Interviewer: The target is a bacterial restriction endonuclease subunit S, with this sequence: MGEKRVKGFEKSVWKEVRLGEICKITTGKLDANEMVPNGKYRFYTCAKDYFYINKYAFDTEALLISGNGAYVGYVHYYKGKFNAYQRTYVLDSFIENIRFIKHFLDKNLKKRISNEKMEGNTPYIILSTLSEMLIHLPSLTEQNAIAQILDTAYQELKLYEQKLQLLQAQKKTLMQKLLTGEVLTVKK

The starting minibinder is: MKKSPETMIQLMDQIKLDQQDYVAKHGKPKPGAPHDRETMIAFLRRNGYSLDDARAIYDEWERRQ

Folding the sequences together gives this model.
Amino acid sequence: MGEKRVKGFEKSVWKEVRLGEICKITTGKLDANEMVPNGKYRFYTCAKDYFYINKYAFDTEALLISGNGAYVGYVHYYKGKFNAYQRTYVLDSFIENIRFIKHFLDKNLKKRISNEKMEGNTPYIILSTLSEMLIHLPSLTEQNAIAQILDTAYQELKLYEQKLQLLQAQKKTLMQKLLTGEVLTVKK
Amino acid sequence: MKKSPETMIQLMDQIKLDQQDYVAKHGKPKPGAPHDRETMIAFLRRNGYSLDDARAIYDEWERRQ
Repeated sequence: MGEKRVKGFEKSVWKEVRLGEICKITTGKLDANEMVPNGKYRFYTCAKDYFYINKYAFDTEALLISGNGAYVGYVHYYKGKFNAYQRTYVLDSFIENIRFIKHFLDKNLKKRISNEKMEGNTPYIILSTLSEMLIHLPSLTEQNAIAQILDTAYQELKLYEQKLQLLQAQKKTLMQKLLTGEVLTVKK
Repeated sequence: MKKSPETMIQLMDQIKLDQQDYVAKHGKPKPGAPHDRETMIAFLRRNGYSLDDARAIYDEWERRQ
């Protein structure tokens, strides 16, 4: 039983490529303060959320990677019209499964940034940090299957995190009311 | 729809980094972009916050620096 299970495992040979060989990497051109309230299109900065703006520079399916700041290496996914901050990297025109690559980057990019840490205290990414990053790839069919599994798991985790935030806010409101004397009494 | 105070603080961090880069290259703050209390509060108000809330957000951001 154990020997056949080991012998029955054919090793999947994953190829190694550079990220710059499988997508186009560029940046936005805008300052971070160019967002507008009620803008029509998404504006990606190096924050964990996006903002809005009235003019787009991209109409594509992309990963957007924070190039500096507290969330350097944070990876967004978006398909549509958007604009980006000058230190936000825009990766598009993928020849591999973009969702698989996002999961790979979510797992591995921050360690790569840490290993390439420049002198001084401000972390940032240069183009070669991304373009020369080694990506381990199975076949495209396997990428699709893996990405679907990981996307499902990610969505479940995101839902639990949202529920936790809601419960923490409810607890904070209740504690404030109870500890400050703002508790409403039940009327008969 | 205005963004949460925490999201705005993240954006203000980016604006500060932009100013630091610009000052390093040009020796002075970038004209027309937020760079001090007055201009940063004006930026927050343009993004939907009342004066009092904008001041509170700026004070919290400054405290974190």

Designer: All the structures and binding effects here are computed predictions, not measurements.

Interviewer: What does L17Q do, in the binder's first helix?

Designer: It is predicted to be very helpful, and this design becomes the incumbent. Leu17 only grazes the target's Asn68 and Gly69, and Gln17 is similarly distant from Asn68, Tyr85 and Arg87. The gains appear nearby: binder Gln14 now hydrogen-bonds to target Thr45 and the Cys46 backbone, and binder Asp18 rests against target Asp31. A polar side chain may let the helix settle better beside these loops.

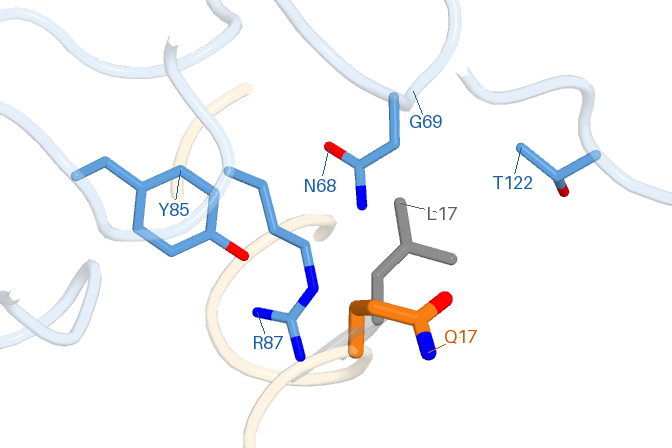
L17Q near target Asn68, Tyr85 and Arg87, with the old side chain gray, the new one orange and target residues blue. Dashes in these pictures mark polar contacts in a single prediction; the text goes by what most predictions agree on, which may be fewer bonds.

Interviewer: And Q10Y, in the same helix?

Designer: That is predicted to be very harmful. Gln10 lies against the target's Ala47 and Tyr71 and hydrogen-bonds to the Lys48 backbone. With tyrosine, the binder has no reliable placement, perhaps because the rigid ring is too bulky there.

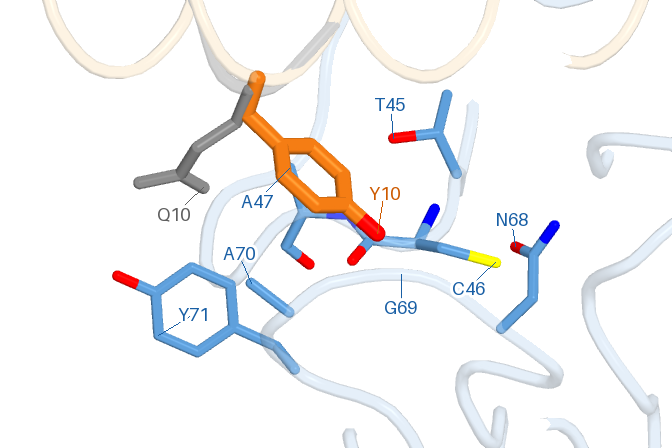
Q10Y laid onto the earlier pose, near target Ala47 and Tyr71.

Interviewer: What about K3M, in the opening loop?

Designer: The prediction is that it is harmful. Lys3 forms a salt bridge with target Asp49, hydrogen-bonds to the Tyr50 backbone and leans on Phe51. Methionine keeps only the Phe51 contact, and binder Leu11 loses touch with target Thr45. The charged tip of lysine seems to matter.

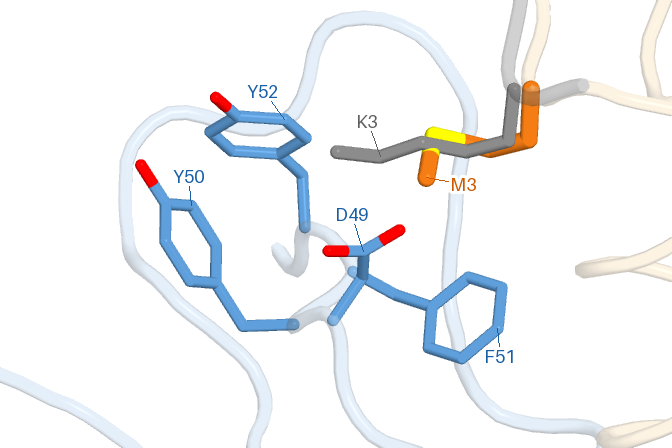
K3M beside target Asp49, Tyr50 and Phe51.

Interviewer: How does D18E fare, in the first helix?

Designer: It is expected to be very harmful. In the incumbent, Asp18 hydrogen-bonds to the target's Ala32 backbone, Tyr85 and Gln86, and forms a salt bridge with Arg87, despite lying against the like-charged Asp31. Glutamate leaves the docking uncertain. Its extra carbon probably carries the charge out of register with those partners.

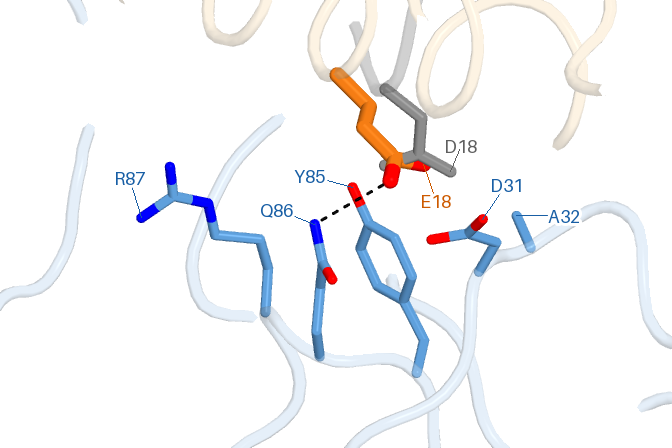
D18E among target Asp31, Ala32, Tyr85, Gln86 and Arg87.

Interviewer: What happens with K30T, in the loop after that helix?

Designer: A very harmful effect is predicted. Lys30 makes a salt bridge with target Asp31, and with short, neutral threonine no convincing complex emerges. The lysine may also offset the repulsion between Asp31 and binder Asp18.

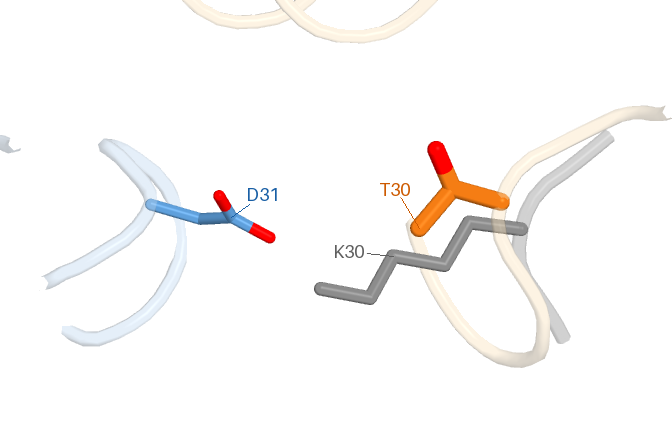
K30T near target Asp31.

Interviewer: And D18S?

Designer: This too is predicted to be very harmful, with no dependable binding position. Serine can hydrogen-bond, but it has no charge for target Arg87 and likely cannot reach all of aspartate's partners. Position 18 appears to need both the length and the charge.

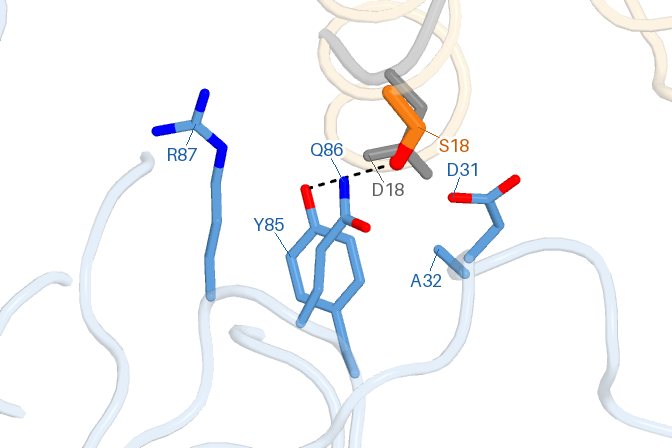
D18S among target Asp31, Ala32, Tyr85, Gln86 and Arg87.

Interviewer: Suppose Q10Y comes together with D18Q?

Designer: The pair is predicted to be very harmful, and again the placement is unresolved. Glutamine removes the charge that pairs with target Arg87, but Q10Y has this effect alone, so we learn little about Gln18 itself.

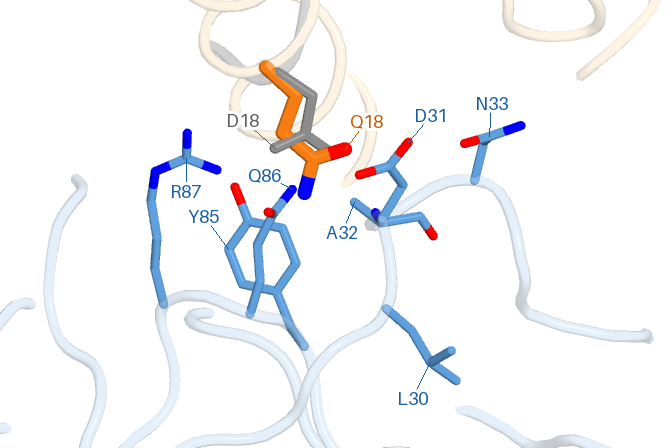
D18Q laid onto the earlier pose, near target Asp31, Tyr85 and Arg87.

Interviewer: How about Q10I with Q14M?

Designer: Together they are predicted to be very helpful, and both carry forward into a new incumbent. Ile10 keeps the contacts with target Ala47 and Tyr71 but gives up the hydrogen bond to Lys48. Met14 trades glutamine's side-chain hydrogen bonds for packing across target Thr45 and Cys46, while keeping the Tyr85 contact and backbone hydrogen bond. Binder Gln17 now hydrogen-bonds to target Asn68 and lies along Arg87, though binder Leu11 leaves Thr45. Burying nonpolar side chains plausibly outweighs the lost bonds, but neither mutation can take the credit alone.

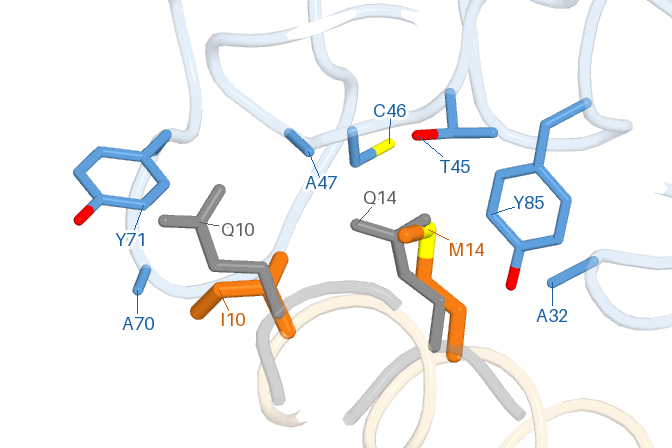
Q10I and Q14M beside target Thr45, Cys46, Ala47, Tyr71 and Tyr85.

Interviewer: From there, what do M14I and Q17V do?

Designer: Their joint effect is predicted to be harmful. Ile14 touches target Cys46, Gly69 and Tyr85, but loses Thr45 and the backbone bond to Tyr85. Val17 makes no lasting contact in place of those with Asn68 and Arg87. Binder Met8 gains target Phe51 and Leu11 regains Thr45, but Lys3's salt bridge with target Asp49 becomes a simple contact, and binder Ile15 leaves Ala32 and Asn33. The shorter, branched side chains may shift the helix.

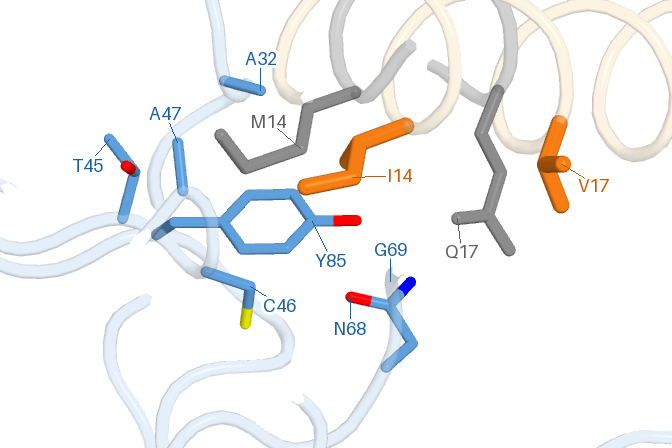
M14I and Q17V near target Thr45, Cys46, Asn68, Gly69 and Tyr85.

Interviewer: And M14D?

Designer: That mutation is computed to be very harmful, leaving no trustworthy arrangement of the two proteins. It would put a charge where methionine covers target Thr45, Cys46 and Tyr85, and stripping water from a carboxylate there is probably costly.

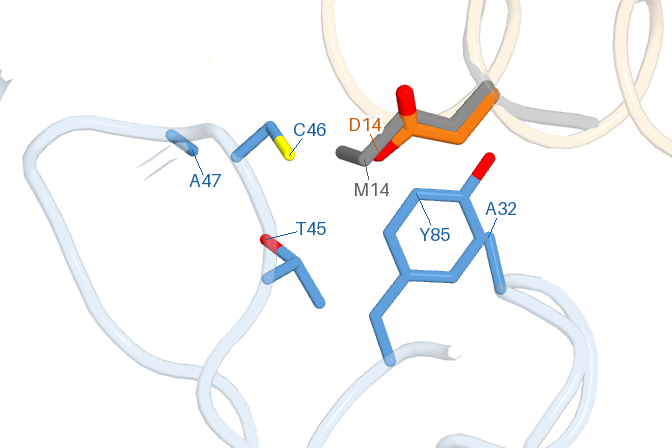
M14D laid onto the earlier pose, near target Thr45, Cys46 and Tyr85.

Interviewer: What about Q17K with P34L, the latter in the binder's middle loop?

Designer: The combination is predicted to be very harmful. Lys17 loses the hydrogen bond to target Asn68 and only brushes that residue and Arg87, whose positive charge may repel it. Leu34 hardly reaches target Asn33, where proline sat snugly, and may loosen the loop. Either mutation could be responsible.

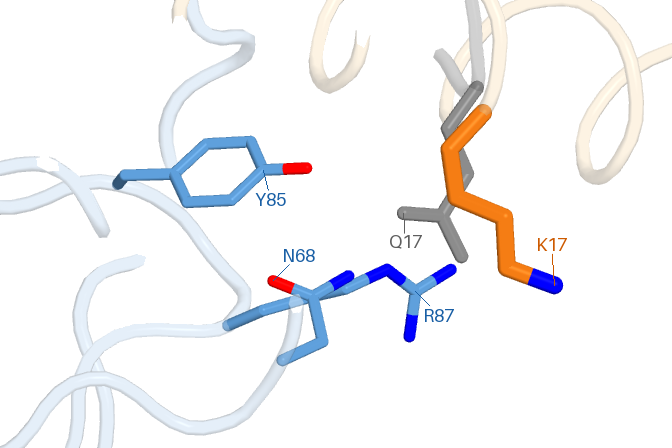
Q17K near target Asn68, Tyr85 and Arg87.

Interviewer: What does M14F do?

Designer: It is predicted to be very harmful, and the binder finds no settled position. Phenylalanine is nonpolar like methionine, but its broad ring may not fit the space beside target Thr45, Cys46 and Tyr85.

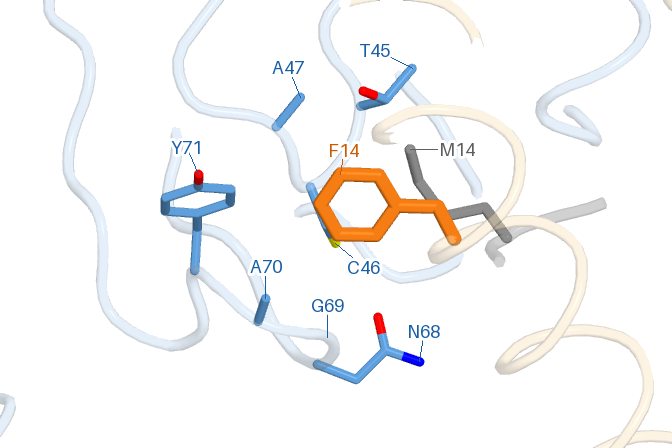
M14F near target Thr45, Cys46, Ala47 and Tyr71.

Interviewer: And M14Q with Q17E?

Designer: This design's mutations are predicted to be very harmful. Gln14 retains target Cys46 and Tyr85, including the backbone bond, but loses Thr45. Glu17 keeps glutamine's contacts and even adds a salt bridge to target Arg87, so the contacts hardly explain so large a drop. Losing methionine may be costly, as may adding an acid beside binder Asp18 and Asp21.

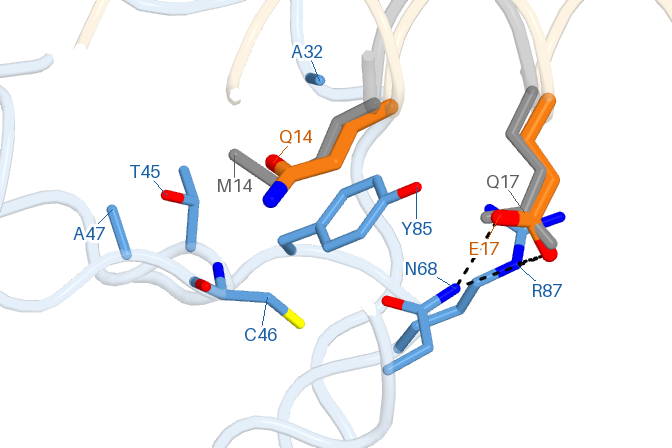
M14Q and Q17E near target Thr45, Cys46, Asn68, Tyr85 and Arg87.

Interviewer: How does M14L compare?

Designer: Leucine is also expected to be very harmful, with the docking left in doubt. It resembles methionine in size and greasiness, but it branches. Since methionine and glutamine both allow a defined complex, I infer that the spot beside target Cys46 and Tyr85 prefers a slender, flexible chain.

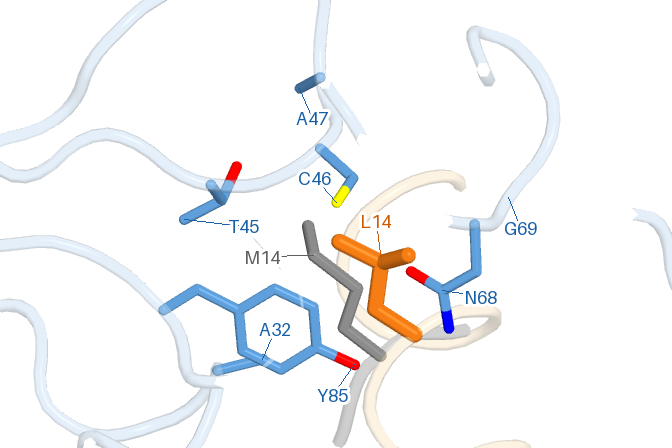
M14L near target Thr45, Cys46 and Tyr85.

Interviewer: What about E6D with D18L, both in the first helix?

Designer: The predicted effect is harmful, and the binder is modelled in a different pose. Glu6 had no persistent contact, whereas Asp6 touches the target's Trp14. Leu18 abandons aspartate's polar network for target Leu150, Ala153, Tyr154 and Leu157. Swapping a polar anchor for a greasy side chain may draw the binder to that other patch, though neither mutation appears alone.

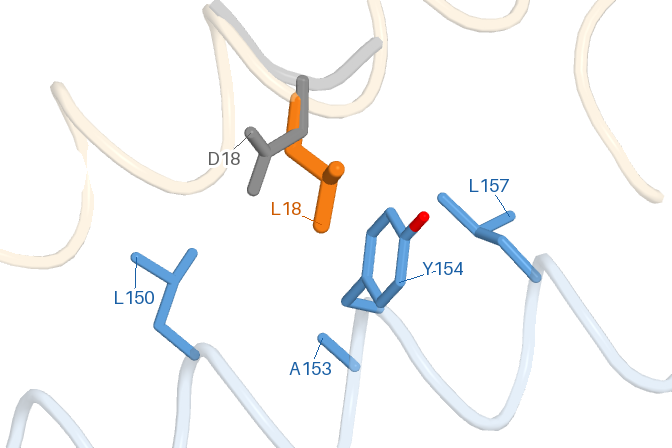
D18L near target Leu150, Ala153, Tyr154 and Leu157, with the old binder laid onto the new pose.

Interviewer: And M1H at the binder's tip, with D21N in the first helix?

Designer: They are predicted to be harmful together. The backbone of Met1 hydrogen-bonds to target Asn38, whereas His1 only skims Pro37 and Asn38. Neutral Asn21 gives up the salt bridge to target Arg87 and makes only faint contact. Both losses could contribute.

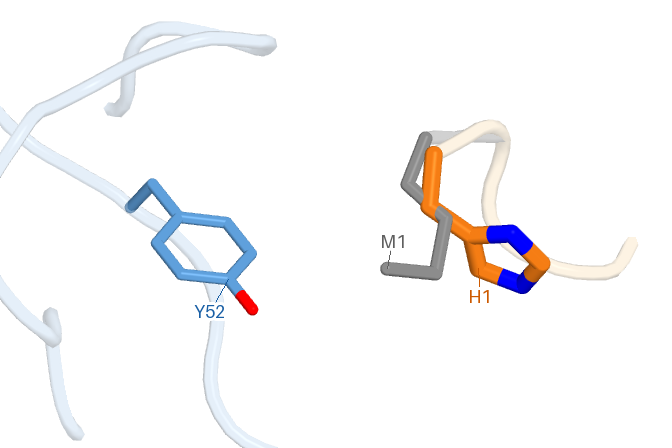
M1H with target Tyr52.

Interviewer: Which design stands best overall?

Designer: The incumbent carrying Q10I, Q14M and L17Q. It is predicted to be a large improvement on the start, with a confidently modelled interface. Its sequence is: MKKSPETMIILMDMIKQDQQDYVAKHGKPKPGAPHDRETMIAFLRRNGYSLDDARAIYDEWERRQ

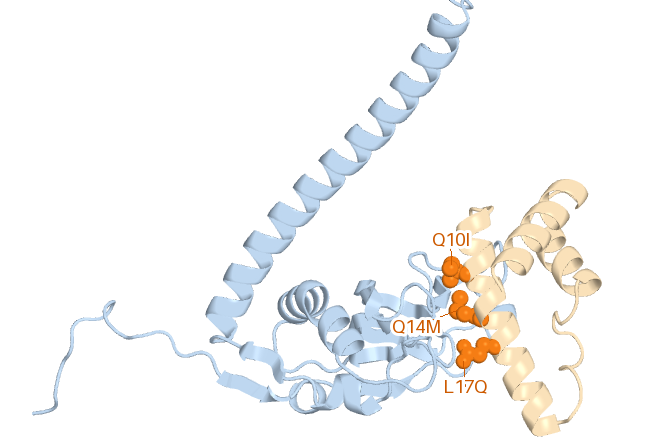
The whole final complex, with the target pale blue, the binder pale orange and side chains that differ from the start as orange spheres.

Interviewer: So what does this target want from a binder?

Designer: The predictions favor a first helix with a nonpolar stretch followed by a polar one. Ile10 meets target Ala47 and Tyr71, and unbranched Met14 covers Thr45, Cys46 and Tyr85. Binder Thr7, Leu11, Ile15, Phe43 and Asn47 extend the packing over target Ala32, Asn33, Met35 and Phe51, though none is varied here.

At the polar end, they favor neutral Gln17 by target Asn68, and specifically aspartate at 18 for Ala32, Tyr85, Gln86 and Arg87. Lys3 and Lys30 supply positive charges for target Asp49 and Asp31. Binder Met1, Asp21 and Pro34 look worth keeping, on the weaker evidence of paired mutations.

They disfavor tyrosine at 10, branched, aromatic or charged side chains at 14, replacing Asp18, and removing either lysine's salt bridge.